# Fitting a minibinder around an exposed cysteine

A cysteine sat in the middle of the binding site, on a helical face lined with leucines and a valine and bordered by polar side chains. It belonged to the target, a reverse transcriptase/retrotransposon-derived protein RNase H-like domain-containing protein from *Austropuccinia psidii* MF-1.

Target sequence: MTVDRVKAFDSLTEALTTAPLLLMPDFKLPFKLYIEASGDGLGAALHQAQIINDKSVEGPICFISRQIKPTEAIYGASQMACLCLVWALEKLNYFLEGCVFEVITDCTAVK

Starting minibinder, 92 residues: MERLRLSKEEIAERAERIKEEVGEKVAAIIAFTYETLNAAARNPGYAEIYREVARTLIESAREESGGEYELPEDLLREFEALREEVERRRRQ

The predicted pose of the binder on its target:
């Protein structure tokens, strides 16, 4: 292995590991659960505000999505929002069980 | 007080009857409502959220049916209990 390939590998590895795309969860802090449903898919993003270097920073913990099932295609907007919330709670139970969290959605029928 | 909880088979039987009476969409919404109430019974940590979801689903079923459909008696009891709890909090 040449010195040039070792340097390139180390530089690429450092860039991927030093530019955090996701936060590590802190289970002592509240979560924010963003949900969004569309005519053919469900999506959720779990966020948290954390103190990093003495500053409050909000960032993502994880993202989940799925396509709706054929049996779910009959639902209108309010049922789709309900479906998305129920699904997100089940998929993200590891993070949310026993924790304080806030649900954030554009659908007023769910709130 | 014991919370409503139906087996998957009981939900399917009720959904089929509702489908014949008022259509497939209302039947699907009601089946989802029963499943959501089952989830509230299984997971106390999310029970309040699941009950609000159930209330939203019941409201949407009534809208979809044009307001003429009478809910199954067990769901009607759950819906009225949720409404009374909200009204008690507002009077305080």
């Amino acid at each position: 292995m040449t010195v040039d390939r070792v340097k390139a590998f180390d530089s690429l590895t450092e860039a991927l590991t030093t530019a955090p795309l996701l936060l590590m969860p802190d289970f002592k802090l509240p979560f924010k659960l963003y949900i969004e449903a569309s005519g053919d898919g469900l999506g959720a993003a779990l966020h948290q505000a954390q103190i990093i270097n003495d500053k409050s920073v909000e960032g993502p913990i994880c993202f989940i999505s799925r396509q709706i099932k054929p049996t779910e295609a009959i639902y209108g907007a309010s049922q789709m929002a309900c479906l998305c919330l129920v699904w997100a709670l089940e998929k993200l139970n590891y993070f949310l069980e026993g924790c304080v969290f806030e649900v954030i959605t554009d659908c007023t029928a769910v709130k | 007080m014991e919370r409503l909880r139906l087996s998957k088979e009981e939900i399917a039987e009720r959904a089929e009857r509702i489908k014949e009476e008022v259509g497939e969409k209302v039947a699907a919404i009601i089946a989802f409502t029963y499943e959501t109430l089952n989830a509230a019974a299984r997971n106390p940590g999310y029970a309040e959220i699941y009950r609000e979801v159930a209330r939203t689903l019941i409201e949407s079923a009534r809208e979809e049916s044009g307001g003429e459909y009478e809910l199954p008696e067990d769901l009607l009891r759950e819906f009225e209990a949720l409404r009374e709890e909200v009204e008690r909090r507002r009077r305080q």

All structures and binding outcomes here were computed, and none was measured. Each trial made a few swaps in the best design so far, called the reference. Initially, the binder met the target through helix 2, helix 3 and the loop between them, with its Phe32, Val53, Thr56 and Leu57 surrounding that cysteine, Cys82.

## Around the target's Cys82

In trial 1, the p.Lys25Ile/p.Phe32Trp variant was predicted to lose much of its affinity. Binder Phe32 had rested against target Tyr75, Cys82, Leu83 and Val86. The larger tryptophan reached Gln79 but left Val86, while binder Ile25 gave up the lysine's contact with target Tyr75. Nearby packing loosened too, suggesting a poorer fit.

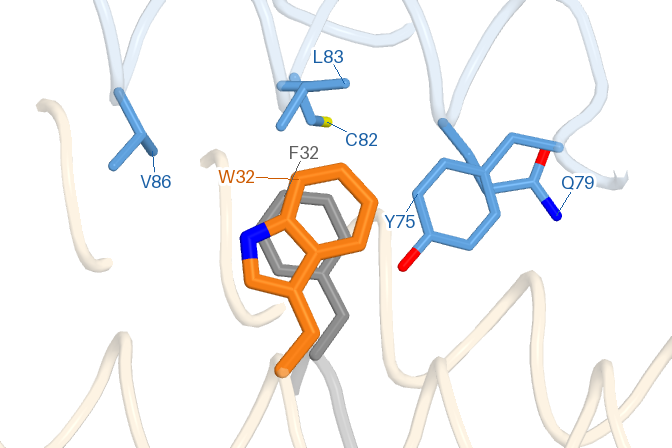
The p.Phe32Trp swap, with the old side chain in gray, the new in orange, and target Tyr75, Gln79, Cys82, Leu83 and Val86 in blue. Dashes in these pictures mark polar contacts in a single prediction; only those that persist from model to model count as bonds in the text.

One would have expected trial 2, p.Glu24Asp/p.Leu57Lys, to bind far more weakly than the reference. Binder Glu24 had touched target Ile74, and binder Leu57 had covered target Gln79 and Cys82. The variant could not be placed reliably, so a penalty for burying lysine's charge was only a possible explanation.

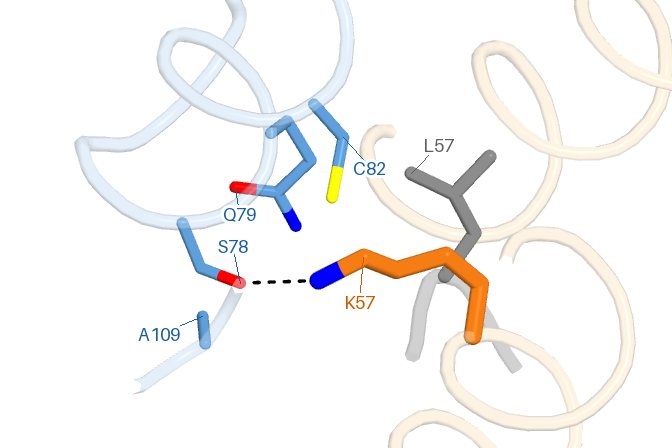
The p.Leu57Lys swap beside target Ser78, Gln79, Cys82 and Ala109.

## The binder's loop and the acidic rim

Trial 3 set p.Ala39Lys/p.Asn43Arg against the reference, and predicted binding was stronger. Neither original residue had made a lasting contact. Now binder Lys39 lay against target Val86 and Glu90, while binder Arg43 formed a salt bridge with Glu90 and touched target Asn93. Binder Tyr50 also gained a hydrogen bond to Glu90. Long, positive side chains apparently suited this acidic rim, and both swaps were kept.

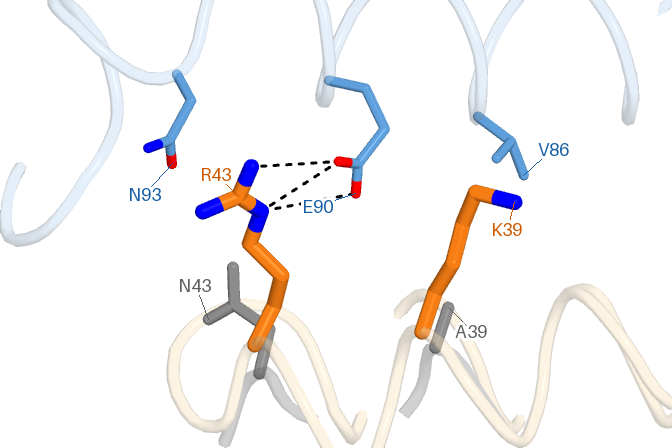
The p.Ala39Lys/p.Asn43Arg swaps with target Val86, Glu90 and Asn93.

By the model's reckoning, p.Ala27Gly/p.Tyr46Leu/p.Ala81Leu made a stronger binder in trial 4. Binder Leu46 gave up the tyrosine's hydrogen bonds to target Asn93 and the Glu97 backbone, but still nestled against Leu96 and Phe101. Binder Arg43 moved its salt bridge from target Glu90 to Glu97 and hydrogen-bonded to Asn93, perhaps using room the tyrosine had vacated. Binder positions 27 and 81 made no steady contact, though indirect effects remained possible. All three swaps entered the reference.

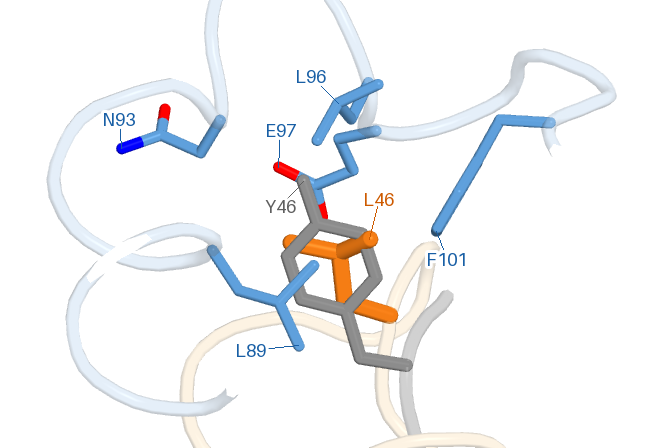
The p.Tyr46Leu swap among target Leu89, Asn93, Leu96, Glu97 and Phe101.

## Helix 2 over the target's Tyr75

Edited by p.Phe32Leu/p.Arg42Tyr in trial 5, the binder was predicted to bind less strongly. Its Leu32 retained target Tyr75 and Leu83 but fell short of Cys82 and Val86. Binder Tyr42 lost the salt bridge that arginine made to target Glu90 in the reference. New contacts from binder Ala28 and Ile29 to Tyr75 apparently did not compensate.

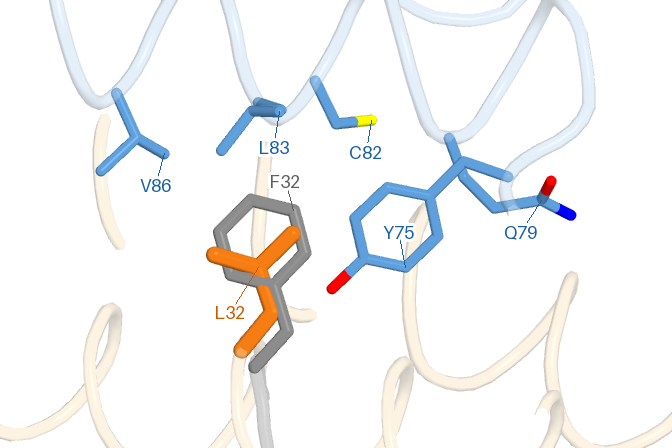
The p.Phe32Leu swap facing target Tyr75, Gln79, Cys82, Leu83 and Val86.

With p.Ile29Val/p.Glu64Ile in trial 6, the modelled complex was about as stable as before. Binder position 29 traded target Gln79 for Tyr75, and position 64 only grazed Gln79 with either side chain. The reference stayed unchanged.

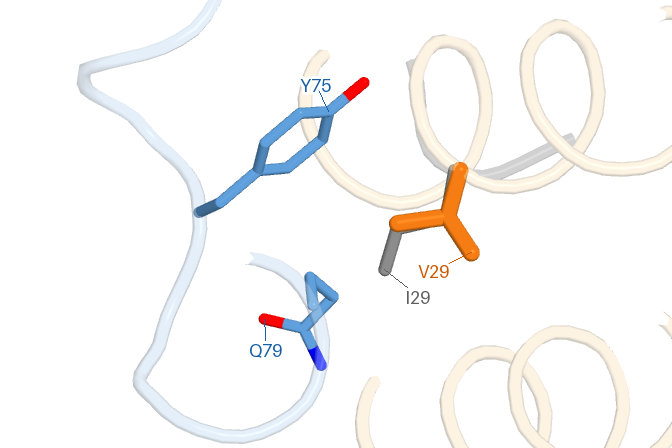
The p.Ile29Val swap near target Tyr75 and Gln79.

Trial 7's p.Ile30Val/p.Phe32Leu/p.Ser60Asp variant was predicted to keep roughly the reference's affinity. Binder Leu32 again lost target Cys82 and Val86, and binder position 30 stayed out of contact. Binder Asp60, however, hydrogen-bonded to both target Ser78 and Gln79, where serine had reached only Gln79. That bond, or the retention of binder Arg42, may have explained the difference from trial 5. These swaps were not carried forward.

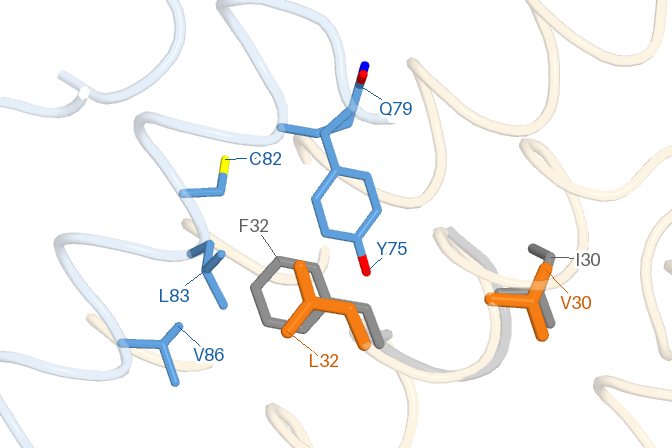
The p.Ile30Val/p.Phe32Leu swaps with target Tyr75, Cys82, Leu83 and Val86.

## Between the target's Ile74 and Glu97

One would have expected p.Arg43Asn/p.Gly45Tyr/p.Leu46Ile, trial 8, to bind more weakly than the reference. Binder Asn43 lost the arginine's hold on target Asn93 and Glu97, and binder Tyr45 merely leaned on Glu97 where glycine's backbone had made a hydrogen bond. Binder Ile46 touched target Leu89 and Phe101 but left Asn93, Leu96 and Glu97. The loop seemed to have lost much of its grip.

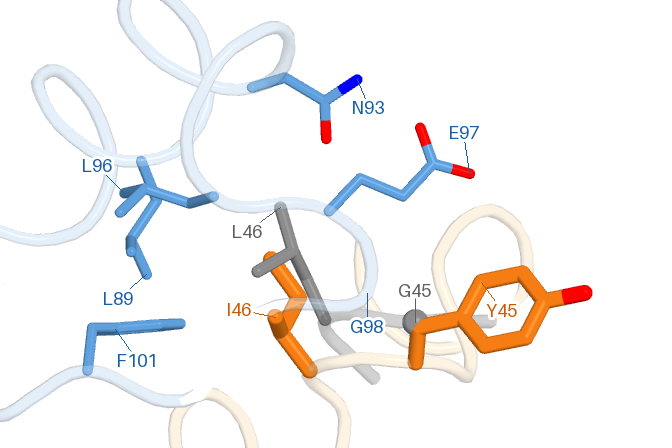
The p.Gly45Tyr/p.Leu46Ile swaps beside target Leu89, Asn93, Leu96, Glu97 and Phe101.

Trial 9 compared p.Lys25Phe/p.Phe32Val with the reference, and computed binding was far weaker. Binder Phe25 kept target Ile74 and Tyr75 and added Gln79, but binder Val32 only brushed Tyr75. An aromatic ring at the edge apparently could not replace one over the hydrophobic centre.

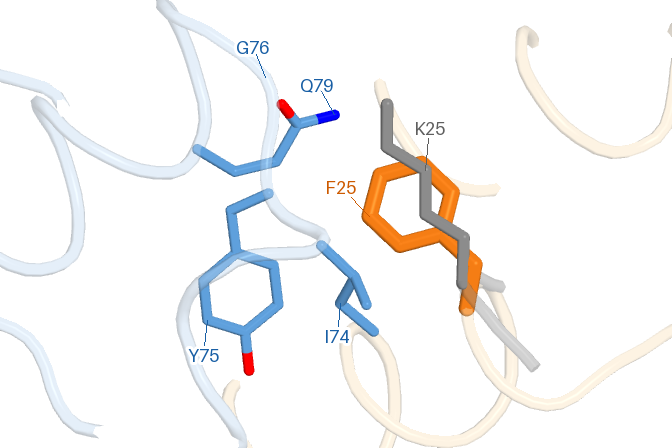
The p.Lys25Phe swap next to target Ile74, Tyr75, Gly76 and Gln79.

Given p.Ile29Arg/p.Lys39Arg/p.Glu48Lys in trial 10, the binder was expected to bind far less strongly. Its Arg29 gained a hydrogen bond to target Gln79, its Arg39 gained a salt bridge to target Glu90, and position 48 remained out of contact. Meanwhile, binder Lys25 left target Tyr75 and binder Tyr50 lost its bond to Glu90. These exchanges did not explain so large a drop.

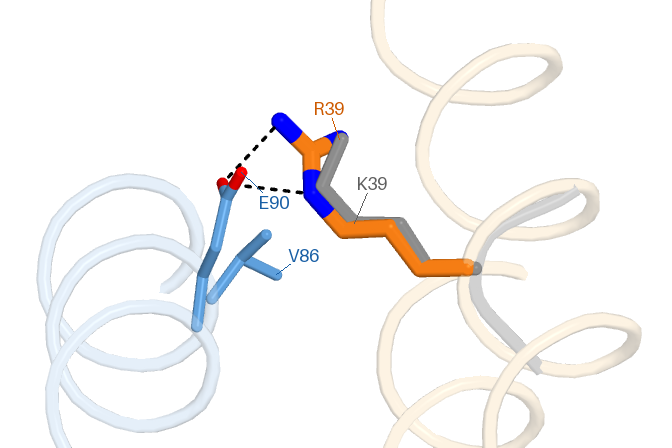
The p.Lys39Arg swap with target Val86 and Glu90.

Once the binder acquired p.Phe32Ile/p.Arg43Tyr/p.Leu46Val in trial 11, the predicted complex was far less stable. Binder Ile32 kept only target Leu83, and binder Val46 only target Phe101. Binder Tyr43 hydrogen-bonded to target Glu90, but the arginine's salt bridge to Glu97 was gone. Isoleucine and valine branch close to the backbone, and probably lacked the reach for these two patches.

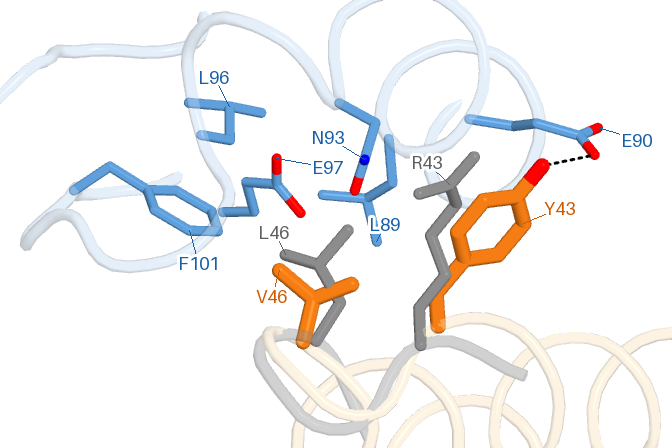
The p.Arg43Tyr/p.Leu46Val swaps among target Glu90, Asn93, Leu96, Glu97 and Phe101.

The model rated trial 12, p.Arg43Val/p.Tyr50Phe/p.Val53Ala, a weaker binder than the reference. Binder Val43 touched target Glu97 without pairing with its charge. Binder Phe50 still covered target Val86 and Leu89 but lacked the hydroxyl that had bonded to Glu90. Binder Ala53 largely withdrew from target Cys82, Leu85 and Val86. Any of these losses could have contributed.

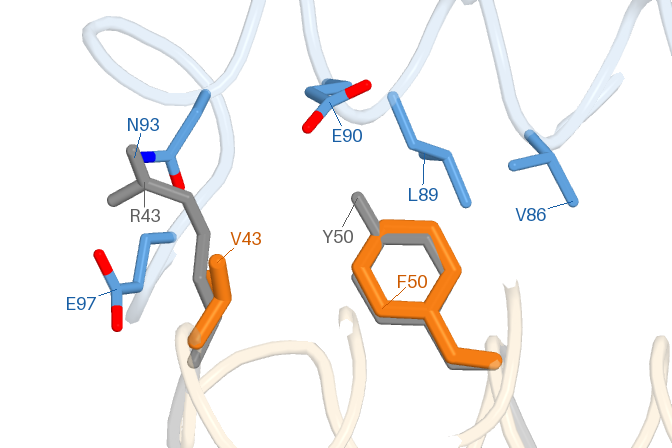
The p.Arg43Val/p.Tyr50Phe swaps facing target Val86, Leu89, Glu90, Asn93 and Glu97.

In trial 13, the p.Phe32Pro/p.Glu48Gln variant was predicted to lose a great deal of affinity. Binder Pro32 retained only a glancing contact with target Tyr75, and the binder shifted on the target. Proline removed the aromatic surface and, lacking a backbone NH, probably disturbed helix 2. Binder position 48 had no steady contact before or after.

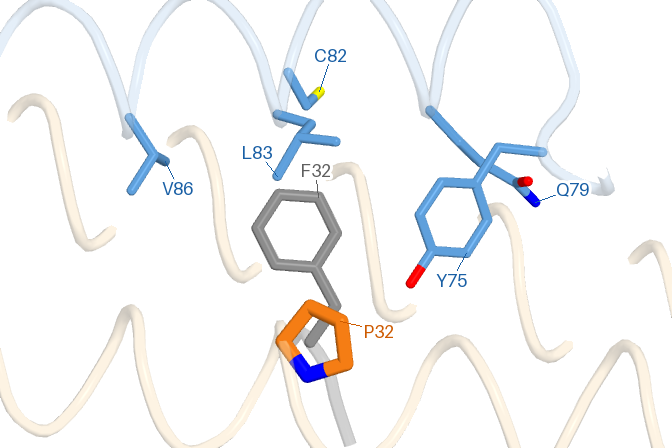
The p.Phe32Pro swap opposite target Tyr75, Gln79, Cys82, Leu83 and Val86.

## Helix 3 and its neighbours

One would have expected trial 14's p.Ala28Glu/p.Ile49Tyr/p.Val53Ile variant to bind more tightly than the reference. Binder Tyr49 gave up target Leu85 and Leu89 but stayed against Phe101 and hydrogen-bonded to its backbone, which isoleucine's side chain could not do. Binder Ile53 kept target Cys82, Leu85 and Val86, perhaps filling the space more snugly, and binder Glu28 settled against target Ile74. The three swaps shared the credit and joined the reference.

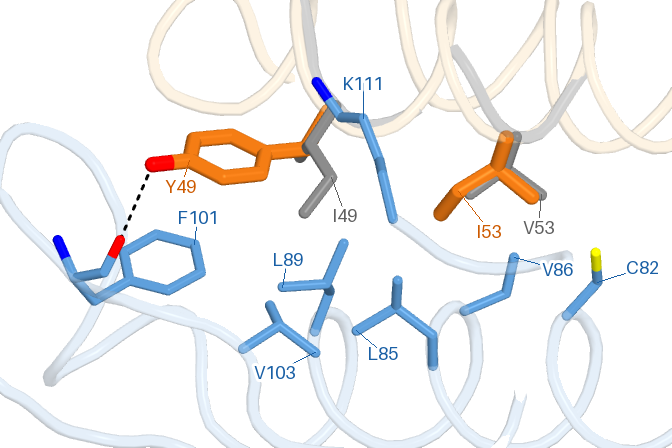
The p.Ile49Tyr/p.Val53Ile swaps with target Cys82, Leu85, Val86, Leu89 and Phe101.

Trial 15 set p.Ile29Pro/p.Arg42Val/p.Ile53Leu against this reference, and predicted binding was far weaker. Binder Val42 lost the salt bridge to target Glu90, and binder Leu53 lost target Leu85. Binder Pro29 met target Ile74 and Tyr75 in place of Gln79. The proline may have distorted helix 2, which would fit binder Phe32 slipping off target Cys82.

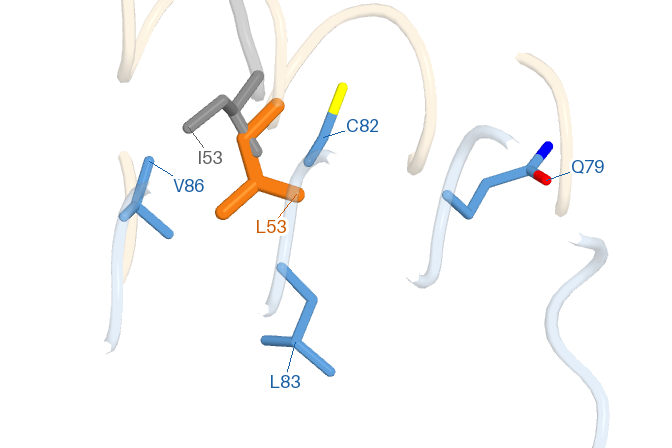
The p.Ile53Leu swap near target Gln79, Cys82, Leu83 and Val86, with the old binder laid onto the new pose.

Edited by p.Glu28Ala/p.Tyr49Ala/p.Ser60Ala in trial 16, the binder was computed to bind less strongly. All three alanines only skimmed the surface. Binder position 28 loosened from target Ile74, position 49 lost its hydrogen bond to the target's Phe101 backbone, and position 60 lost its bond to target Gln79. Together, these outer contacts seemed to matter.

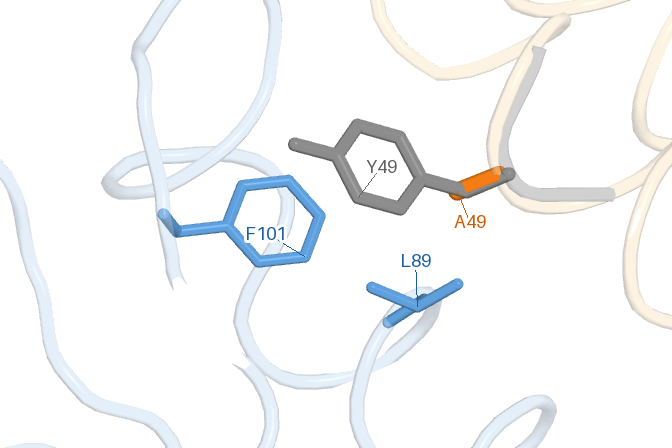
The p.Tyr49Ala swap beside target Leu89 and Phe101.

With p.Arg43Leu/p.Leu46Phe/p.Ser60Leu in trial 17, the modelled complex was far less stable. Binder Phe46 touched the same residues as leucine had, but binder Leu43 and Leu60 could not reproduce the polar bonds to target Asn93, Glu97 and Gln79. Binder Glu24, Lys25 and Glu28 also all left target Ile74. Added hydrophobic bulk appeared a poor substitute for those interactions.

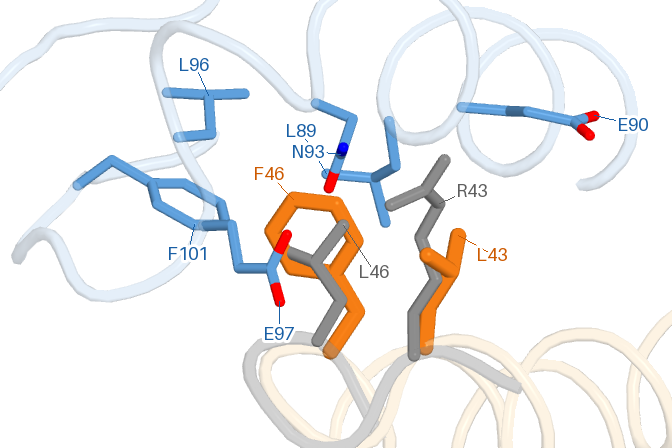
The p.Arg43Leu/p.Leu46Phe swaps among target Leu89, Asn93, Leu96, Glu97 and Phe101.

## The whole interface

The best design came from trial 14 and carried p.Ala27Gly/p.Ala28Glu/p.Ala39Lys/p.Asn43Arg/p.Tyr46Leu/p.Ile49Tyr/p.Val53Ile/p.Ala81Leu. It was predicted to bind far better than the starting design, with a confidently modelled interface.

Final sequence: MERLRLSKEEIAERAERIKEEVGEKVGEIIAFTYETLNKAARRPGLAEYYREIARTLIESAREESGGEYELPEDLLREFELLREEVERRRRQ

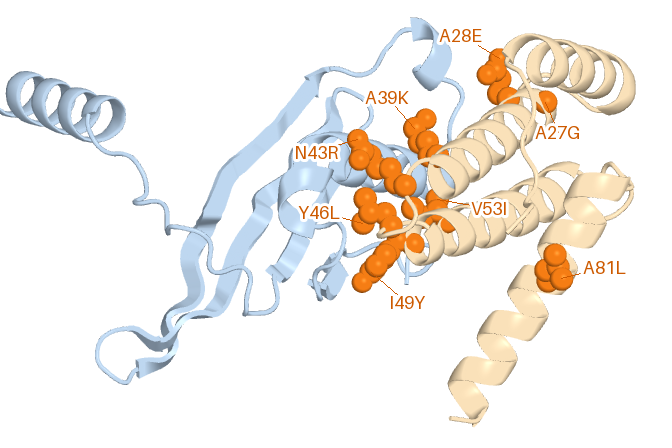
The final complex, with the target in pale blue, the binder in pale orange and side chains that differ from the start as orange spheres.

The predictions favored a closely fitted hydrophobic centre, with binder Phe32 spanning target Tyr75, Cys82, Leu83 and Val86, supported by binder Tyr50, Ile53, Thr56 and Leu57. Beside it, they favored leucine at binder position 46 against target Leu96 and Phe101, and tyrosine at 49 to reach the Phe101 backbone. Target Glu90 and Glu97 were best met by long, positive side chains, namely binder Lys39, Arg42 and Arg43, and target Gln79 by a small hydrogen-bonding residue at binder position 60.

The predictions disfavored designs with proline in helix 2, lysine at binder position 57, or no arginine at 42 or 43. No replacement of binder Phe32 came with an improvement, and a new salt bridge did not guarantee one. Because every trial combined swaps, these preferences were better supported as a pattern than as verdicts on single residues.